Scientist: One tryptophan stands out at this site: a broad aromatic face with an N-H that can hydrogen-bond, on the DUF4145 domain-containing protein from Streptomyces. What does a 78-residue minibinder need there? Here are the two chains.

Target sequence: MSRTPELPWPVPDERFRHWASQFADMHDLVRDLVIPSGLPRAAESVLTTARELIRMSYYRYEFMMIGAATSVIAIETALTDRYGKGTLAGHLGKARADGLLTEEQYDLLDSCGRPIRNSYAHGDLTHAVLTPPLAIGMVRTSITILAELHASPRPGTTASSE

Starting binder: MKKKKIKRALKEQKFAFRLFFQDNGSSSSSSSGNGFGFTDDDDFIDAYTEDILDQLDVDDDDDFKEFRKVIKKEIKKR

Predicted complex (target, then binder):
């Protein structure tokens, strides 16, 4: 006989009623969030976690916001690895100046991504209001940007093979 | 005040809308296999507006109409 306390079965979060009528619908919503091969293991793990948070938000709507914020954190980690210590705002500016971000990608991350990440990191969920379409879009954009960042040669390599 | 929250929410939505509709590629998203299953843009706009205003704890009909009008305008820009 189990001594584990009986926990309630998960139930659909009513806030998802307009977006999905059954859990299987969430698989369709995240199916196109494809994480490419060749990313560092840590980055792949963080993006996979973000995608799973979106999928599981069927049962807890707040997971959608955490998933979007997590995908921005993956970008922040990659930029810190590339540029060293600094703020996300500063690193986004450097990435844009280096041609690693389009103007639209920079604007999205600086105007929406960074505030979402900051609000969630401080526990202030009232500053960032996401819907499933927007959270999925943020994760999709983060996957694209992270893949592009990791495909780009790092500055400072001084090879003498000329 | 809730009006300030609504303004901020609209600003954040504006950027993400461009990415969401860019990826779909079709002008008739209500009939496509985009995963959300809406048959009419107005139904999507209503669901979107209700979701955000519910998150903001806003139940004023005038605020709903104002928000919906802005969201519909952003979607129609395509």
């Amino acid at each position: 006989m189990s001594r584990t306390p009986e926990l309630p079965w998960p139930v659909p979060d009513e806030r998802f009623r307009h977006w999905a009528s059954q859990f299987a619908d969430m698989h369709d919503l995240v199916r196109d969030l494809v994480i490419p091969s060749g990313l560092p293991r840590a980055a792949e793990s963080v993006l996979t976690t973000a995608r799973e948070l979106i999928r599981m938000s069927y049962y807890r709507y707040e997971f959608m916001m955490i998933g979007a914020a997590t995908s921005v954190i993956a970008i922040e980690t990659a930029l810190t690895d590339r540029y060293g210590k600094g703020t996300l705002a500063g690193h986004l500016g450097k990435a844009r100046a280096d041609g690693l971000l389009t103007e639209e990608q920079y604007d999205l991350l600086d105007s929406c991504g960074r505030p979402i990440r900051n609000s969630y990191a401080h526990g202030d969920l009232t500053h960032a209001v996401l819907t499933p379409p927007l959270a999925i879009g943020m994760v999709r954009t983060s996957i694209t940007i992270l893949a592009e960042l990791h495909a780009s040669p790092r500055p400072g390599t001084t090879a003498s093979s000329e | 005040m809730k009006k300030k929250k609504i303004k901020r929410a609209l600003k954040e939505q504006k950027f993400a809308f461009r990415l969401f509709f860019q990826d779909n590629g079709s002008s008739s998203s209500s009939s496509s296999g985009n995963g959300f299953g809406f048959t009419d843009d107005d139904d999507f706009i209503d669901a979107y507006t209700e979701d955000i205003l519910d998150q903001l704890d806003v139940d004023d009909d005038d605020d709903f109409k104002e928000f919906r009008k802005v969201i519909k305008k952003e979607i129609k820009k395509r």

Colleague: That tryptophan is the target's Trp19. The binder's Phe36, Phe38, Phe44, Ala47, Tyr48 and Asp51 all touch it. Helix 1 of the binder lies elsewhere, along target residues such as Leu108, Cys112, Val129 and Leu134. Bear in mind that every structure and outcome we discuss comes from a prediction model, and no experiment has tested any of it.

Scientist: The first candidate is F15M + D51Y. In the starting design, Phe15 on helix 1 packs against the target's Asp107, Ser111 and Cys112, while Asp51 on helix 2 hydrogen-bonds to Trp19 and Tyr61. What happens?

Colleague: The pair is computed to be unfavorable, so the starting design remains the incumbent. Neither new side chain settles into a position the model trusts, so the contacts can't explain the result. One possibility is that bulky Tyr51 can't replace a small, charged hydrogen-bonding group.

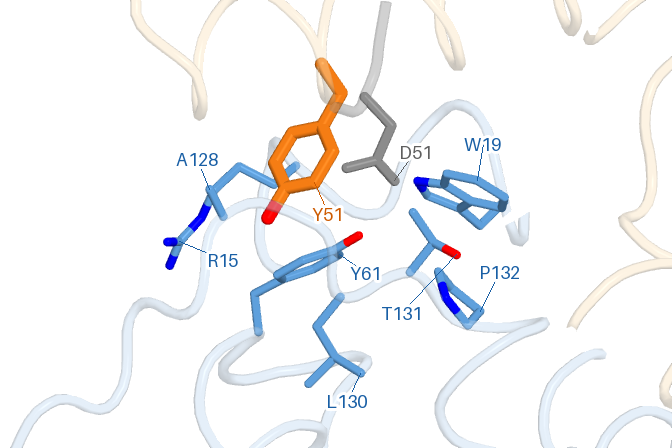
Close-up of D51Y near the target's Arg15, Trp19, Tyr61 and Thr131, with the old side chain gray, the new one orange and target residues blue. Here and below, any dashes link polar atoms that lie close in one sampled model; the text counts only contacts that most of the models share.

Scientist: Next, F20H + F44M. Phe20, on helix 1, packs on the target's Pro133; Phe44, on helix 2, packs on Trp19 and Pro133.

Colleague: This candidate is computed to be neutral, and the incumbent stays. His20 still packs on Pro133, but Met44 has no lasting contact. Elsewhere, the binder's Gln13 gains a hydrogen bond to the target's Thr131 as Tyr48 loses its own, and Ala9 reaches Val129. These gains may offset the losses.

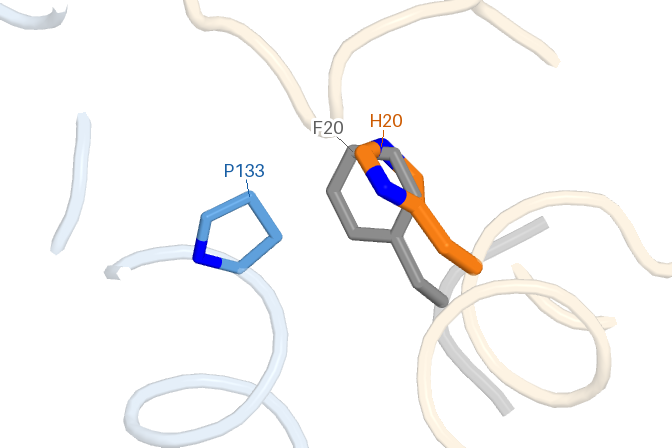
Close-up of F20H beside the target's Pro133.

Scientist: Then F36E + E50M. Phe36 sits in the loop against the target's Trp19, Leu29, Pro132, Pro133 and Ile136. Glu50, on helix 2, packs on His18 and hydrogen-bonds to it.

Colleague: Again the model sees little difference: computed to be neutral, with no change of incumbent. Glu36 loses all of those contacts, and Met50 keeps only the packing on His18. The whole binder also shifts on the target, so the contacts don't show why the score holds up.

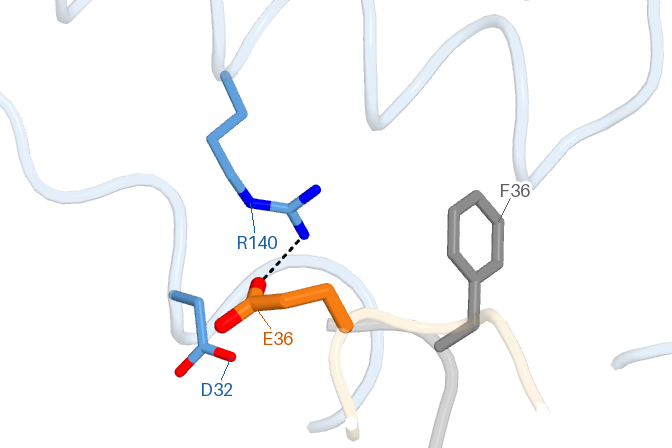
Close-up of F36E with the old binder laid onto the new pose, near the target's Asp32 and Arg140.

Scientist: What about R18S + F36M? Arg18 on helix 1 only grazes the target's Glu104, and Phe36 has the same five neighbors as before.

Colleague: That one is also computed to be neutral, so the incumbent is kept. Ser18 touches nothing consistently, while Met36 packs on all five of Phe36's neighbors. Probably a flexible hydrophobic chain can fill much the same space as the ring.

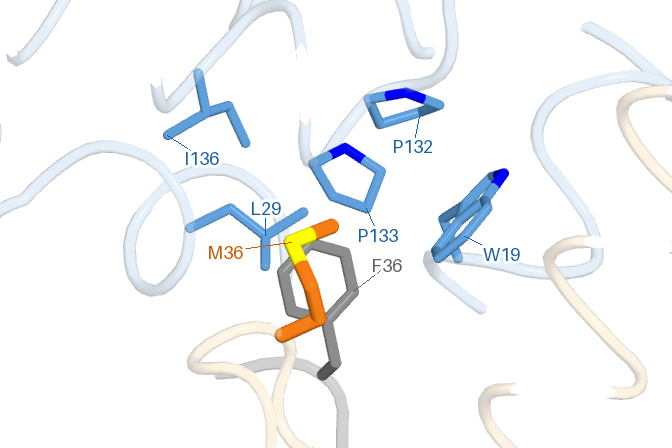
Close-up of F36M among the target's Trp19, Leu29, Pro132, Pro133 and Ile136.

Scientist: Now Q13N + D51T. Gln13's side chain, on helix 1, hydrogen-bonds to the backbone of the target's Val129; Asp51 bonds to Trp19 and Tyr61.

Colleague: No real change is predicted, so this candidate is computed to be neutral and isn't carried forward. Asn13 keeps the Val129 bond and adds one to Thr131. Thr51 loses Tyr61 but still hydrogen-bonds to Trp19, perhaps because it is small and polar.

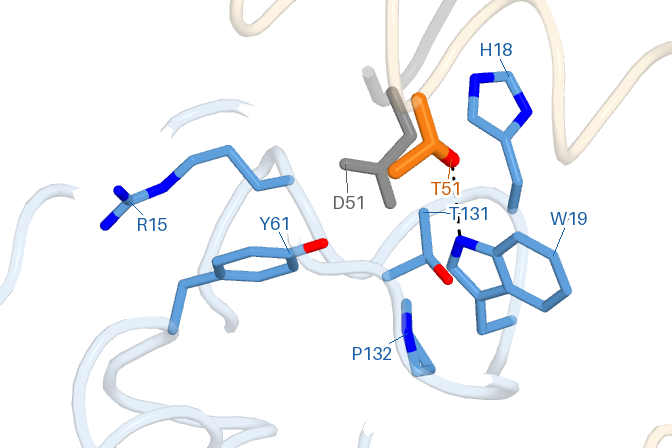
Close-up of D51T near the target's His18, Trp19, Tyr61 and Thr131.

Scientist: Back on helix 1, E12L + F20N. Glu12 has only a faint contact with the target's Val129, and Phe20 packs on Pro133.

Colleague: Computed to be neutral once more; the incumbent stands. Leu12 now packs on the target's Cys112, Ala128 and Leu134, whereas Asn20 makes only weak contacts. A hydrophobic gain at one position may be balancing a loss at the other.

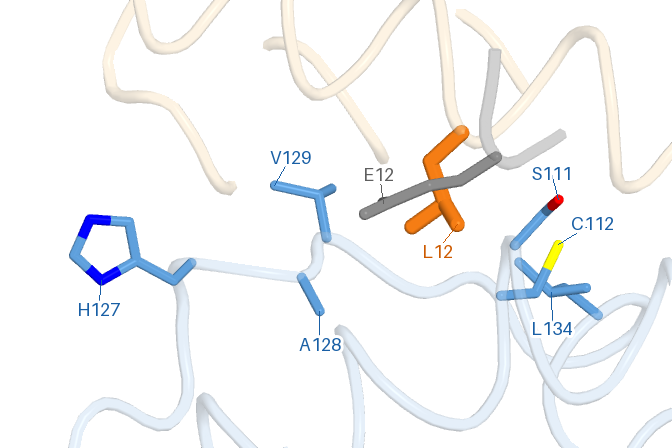
Close-up of E12L near the target's Cys112, Ala128, Val129 and Leu134.

Scientist: And F20V + D54E? Phe20 still has Pro133, and Asp54 on helix 2 has no steady partner.

Colleague: This pair is computed to be favorable, and both edits go into a new incumbent. Val20 packs on the target's Pro133 and Leu134, and Glu54 forms a salt bridge with Arg17. The longer acid probably reaches that positive charge better, but the two edits come together, so neither can claim the gain.

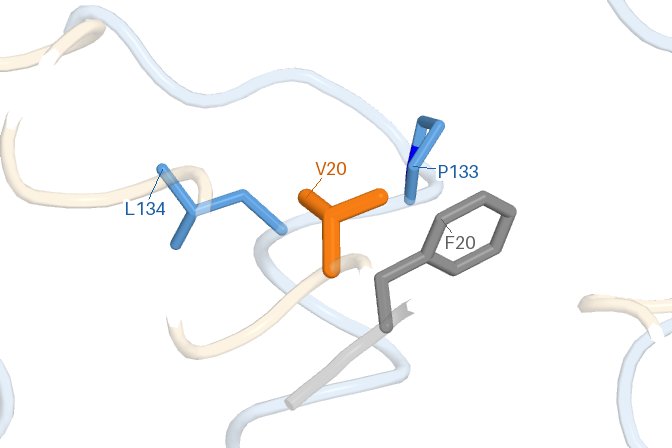
Close-up of F20V against the target's Pro133 and Leu134.

Scientist: On that new background comes N24D + Y48T. Asn24 is a loop residue with no steady contact. Tyr48, on helix 2, packs on the target's Trp19, Thr131 and Pro133 and hydrogen-bonds to Thr131.

Colleague: Here the prediction turns down: the candidate is computed to be unfavorable, and the incumbent holds. Asp24 still touches nothing, and Thr48 merely grazes Trp19. Threonine is likely too small to replace an aromatic ring.

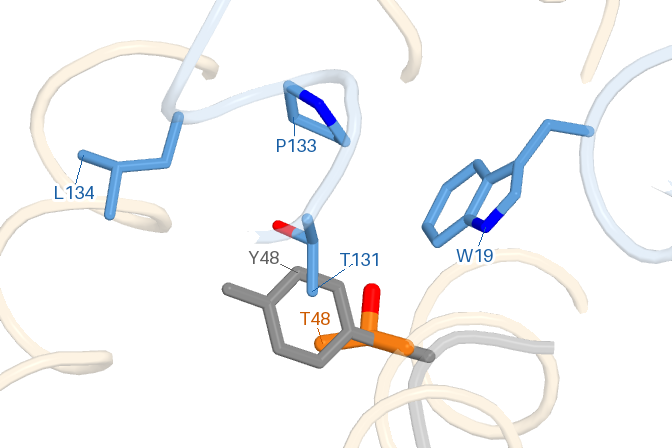
Close-up of Y48T near the target's Trp19, Thr131, Pro133 and Leu134.

Scientist: Next is E50L + Q55M, both on helix 2. Glu50 packs on and hydrogen-bonds to the target's His18, while Gln55 bonds to Tyr61 and to the backbone of Leu130.

Colleague: It is computed to be strongly unfavorable, so the incumbent doesn't move. Leu50 still packs on His18 and Met55 packs on Tyr61, but all three hydrogen bonds are gone. Swapping two polar side chains for greasy ones probably leaves polar target groups unsatisfied, though the pair doesn't say which edit matters more.

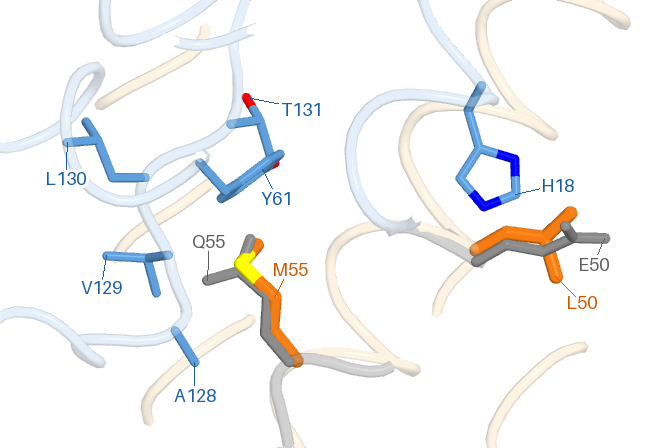
Close-up of E50L and Q55M near the target's His18, Tyr61, Val129 and Leu130.

Scientist: F36H comes alone. Does Phe36 need its five neighbors, Trp19, Leu29, Pro132, Pro133 and Ile136?

Colleague: By itself, the edit is computed to be neutral, and the incumbent remains. His36 has no steady contact with the target, and Tyr48 loses its hydrogen bond to Thr131, while Ala47 gains packing on His18. The contacts don't explain why losing so much costs so little.

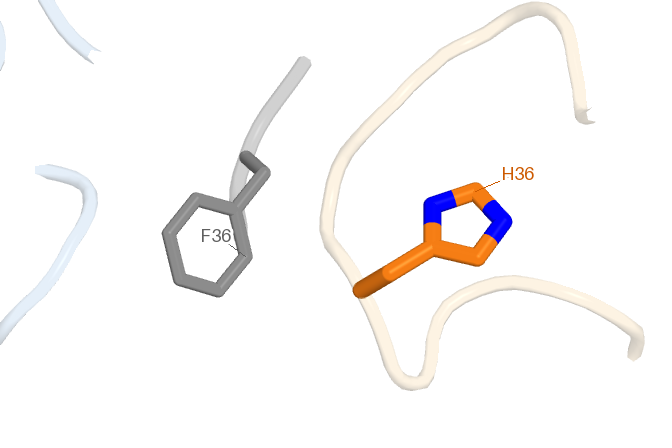
Close-up of F36H with the old binder laid onto the new pose, where no target residue is close enough to be drawn.

Scientist: L19A + A47S touches both helices. Leu19 packs on the target's Leu108, Cys112, Leu134, Gly137 and Met138; Ala47 packs on Trp19.

Colleague: Computed to be unfavorable, this candidate leaves the incumbent in place. Ala19 retains only Leu108, whereas Ser47 keeps Trp19 and adds His18. The short alanine probably leaves a hydrophobic pocket underfilled, although the edits aren't tested apart.

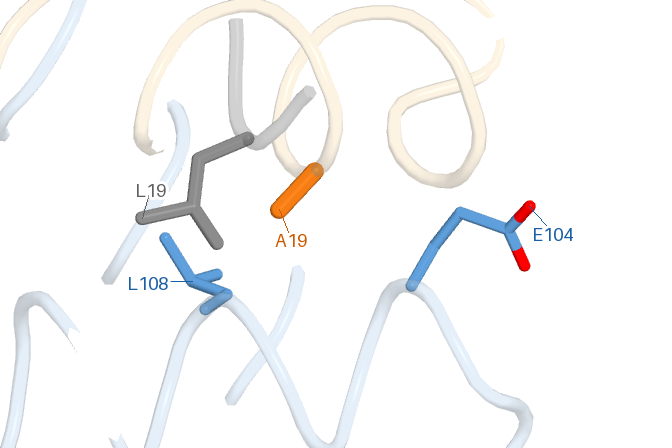
Close-up of L19A with the old binder laid onto the new pose, near the target's Glu104 and Leu108.

Scientist: Asp51 comes up again in N24S + D51V. It has its hydrogen bonds to Trp19 and Tyr61; Asn24 has no steady contact.

Colleague: The model marks this down too: computed to be unfavorable, with the incumbent unchanged. Ser24 remains idle. Val51 packs on Trp19 but can't hydrogen-bond through its side chain, which is a likely cost. Phe36 also loses several contacts, including Trp19.

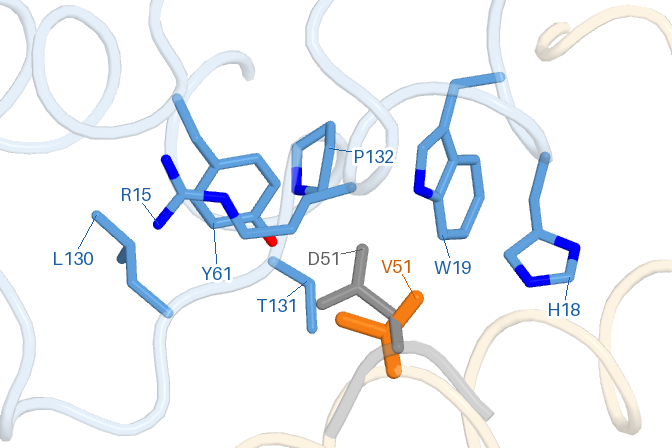
Close-up of D51V near the target's His18, Trp19, Tyr61 and Thr131.

Scientist: How does F15L + Q55W do? Phe15 packs on the target's Asp107, Ser111 and Cys112, and Gln55 makes its bonds to Tyr61 and Leu130's backbone.

Colleague: Also computed to be unfavorable, so the incumbent stays. Leu15 keeps only Asp107. Trp55 packs on Tyr61 and Thr126 but makes neither hydrogen bond. Its added bulk apparently doesn't compensate for the lost polarity, though Leu15 may share the blame.

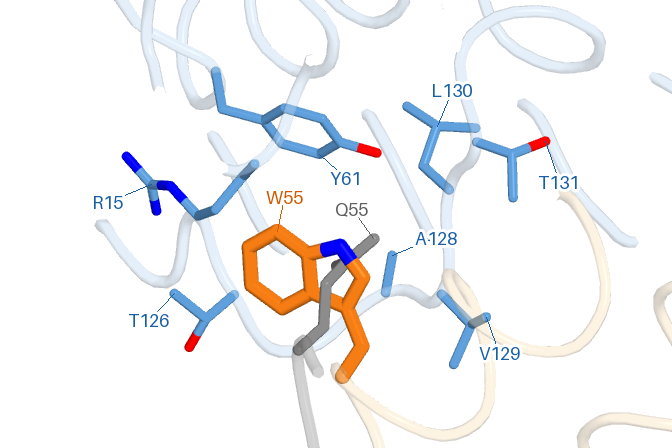
Close-up of Q55W near the target's Tyr61, Thr126, Val129 and Leu130.

Scientist: Y48F + D51N looks subtle: one hydroxyl removed, one charge removed. Tyr48 bonds to Thr131, and Asp51 to Trp19 and Tyr61.

Colleague: Subtle on paper, yet computed to be strongly unfavorable; the incumbent is retained. Phe48 keeps its packing but loses the Thr131 bond. Asn51 still bonds to Tyr61 and picks up the backbone of Arg15, but loses its bond to Trp19. That lost polar pairing may contribute, but the contacts don't fully account for so large a drop.

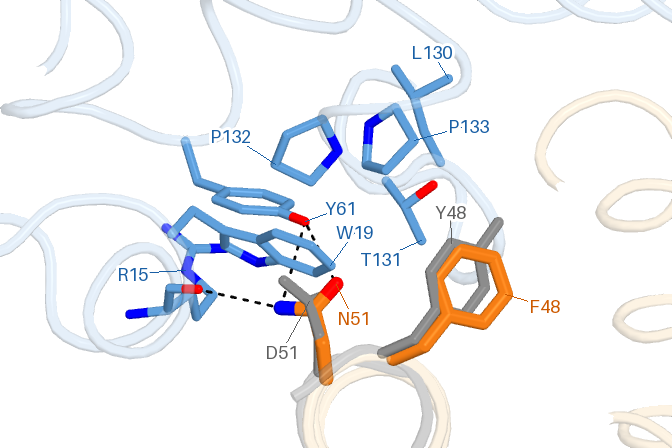
Close-up of Y48F and D51N near the target's Arg15, Trp19, Tyr61 and Thr131.

Scientist: E12W is another single edit. Glu12 still barely meets Val129.

Colleague: It is computed to be favorable, and Trp12 joins the incumbent. The new side chain packs on the target's Cys112, Pro115, Ile116 and Ala128, and hydrogen-bonds to Val129's backbone. A large aromatic group probably suits this mostly hydrophobic patch. The gain comes even though Phe15 loses Cys112 and Glu50 its bond to His18.

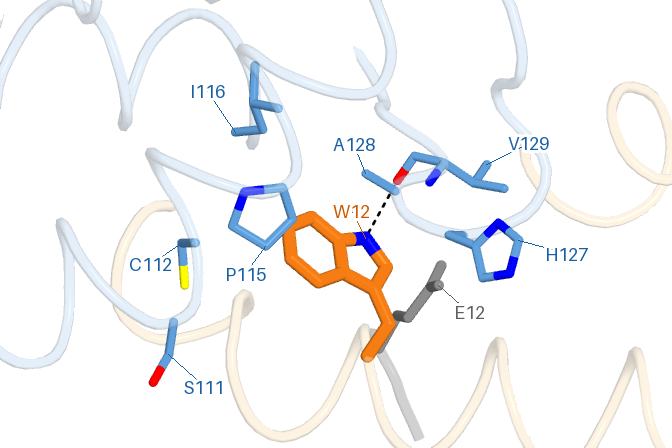
Close-up of E12W near the target's Cys112, Pro115, Ile116, Ala128 and Val129.

Scientist: With Trp12 in place, try D23R + F36Y, both in the loop. Asp23 has no steady contact; Phe36 has its five neighbors.

Colleague: The pair is computed to be favorable, and both edits enter the incumbent. Arg23 makes no steady contact, and Tyr36 packs on just Leu29, Pro133 and Ile136. With fewer contacts than before, the interface doesn't reveal the source of the gain.

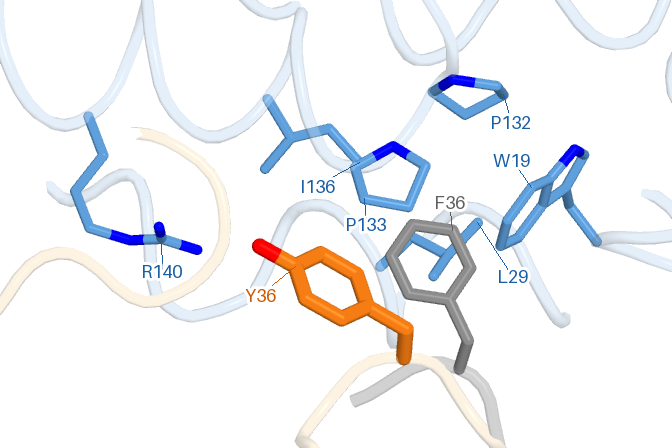
Close-up of F36Y near the target's Trp19, Leu29, Pro133 and Ile136.

Scientist: And G37P + F38M, right beside it? Gly37 touches nothing, and Phe38 packs on Trp19.

Colleague: That is computed to be unfavorable, and the incumbent stays. Pro37 and Met38 both pack on Trp19, so lost contact isn't the problem. Rigid proline replacing flexible glycine may strain the loop, but the pair can't settle it.

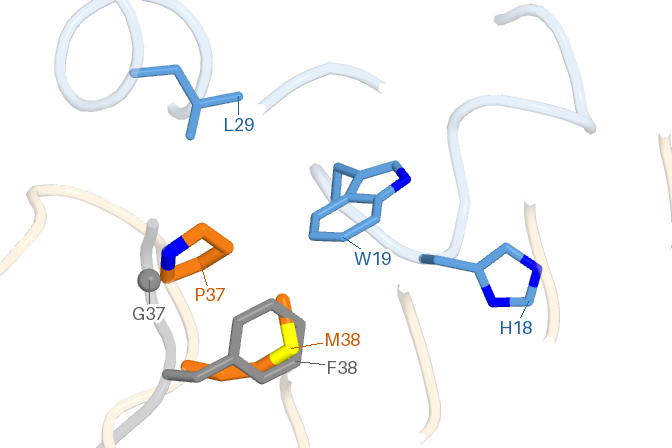
Close-up of G37P and F38M near the target's His18, Trp19 and Leu29.

Scientist: So which design is best overall?

Colleague: The incumbent with E12W, F20V, D23R, F36Y and D54E. It is computed to be far more favorable than the starting design, with a confidently predicted interface.

Final binder: MKKKKIKRALKWQKFAFRLVFQRNGSSSSSSSGNGYGFTDDDDFIDAYTEDILEQLDVDDDDDFKEFRKVIKKEIKKR

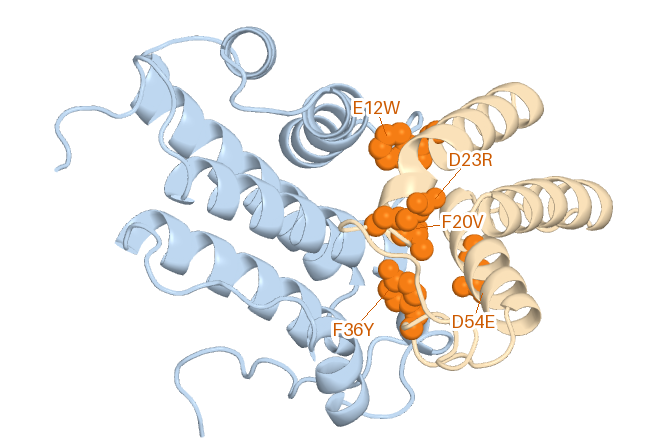
The whole final complex, with the target pale blue, the binder pale orange and the side chains that differ from the start shown as orange spheres.

Scientist: What does this target want from a binder, then?

Colleague: On helix 1, the predictions favor a large aromatic at position 12, the clearest lesson because E12W is tested alone. They also favor keeping Leu19 and Phe15 as hydrophobic packers, since candidates that trim them do worse, always alongside another edit. Position 20 tolerates several side chains, and valine appears in a winning pair.

Scientist: And helix 2?

Colleague: There the predictions favor polar groups among the packing. Tyr48 offers a ring for Trp19 and Pro133. Asp51 is best kept; threonine, which preserves the Trp19 bond, is the only replacement that holds level. Gln55 should stay polar, as both hydrophobic swaps sit in losing pairs. Glu54 is worth having opposite Arg17.

Scientist: What about the loop?

Colleague: Position 36 is forgiving, and tyrosine there belongs to a winning pair. Leave Gly37 and Phe38 together. Above all, avoid trading helix 2's hydrogen-bonding side chains for greasy bulk, and don't judge an edit by its number of contacts alone: Phe36 loses all of its contacts in F36H at no predicted cost.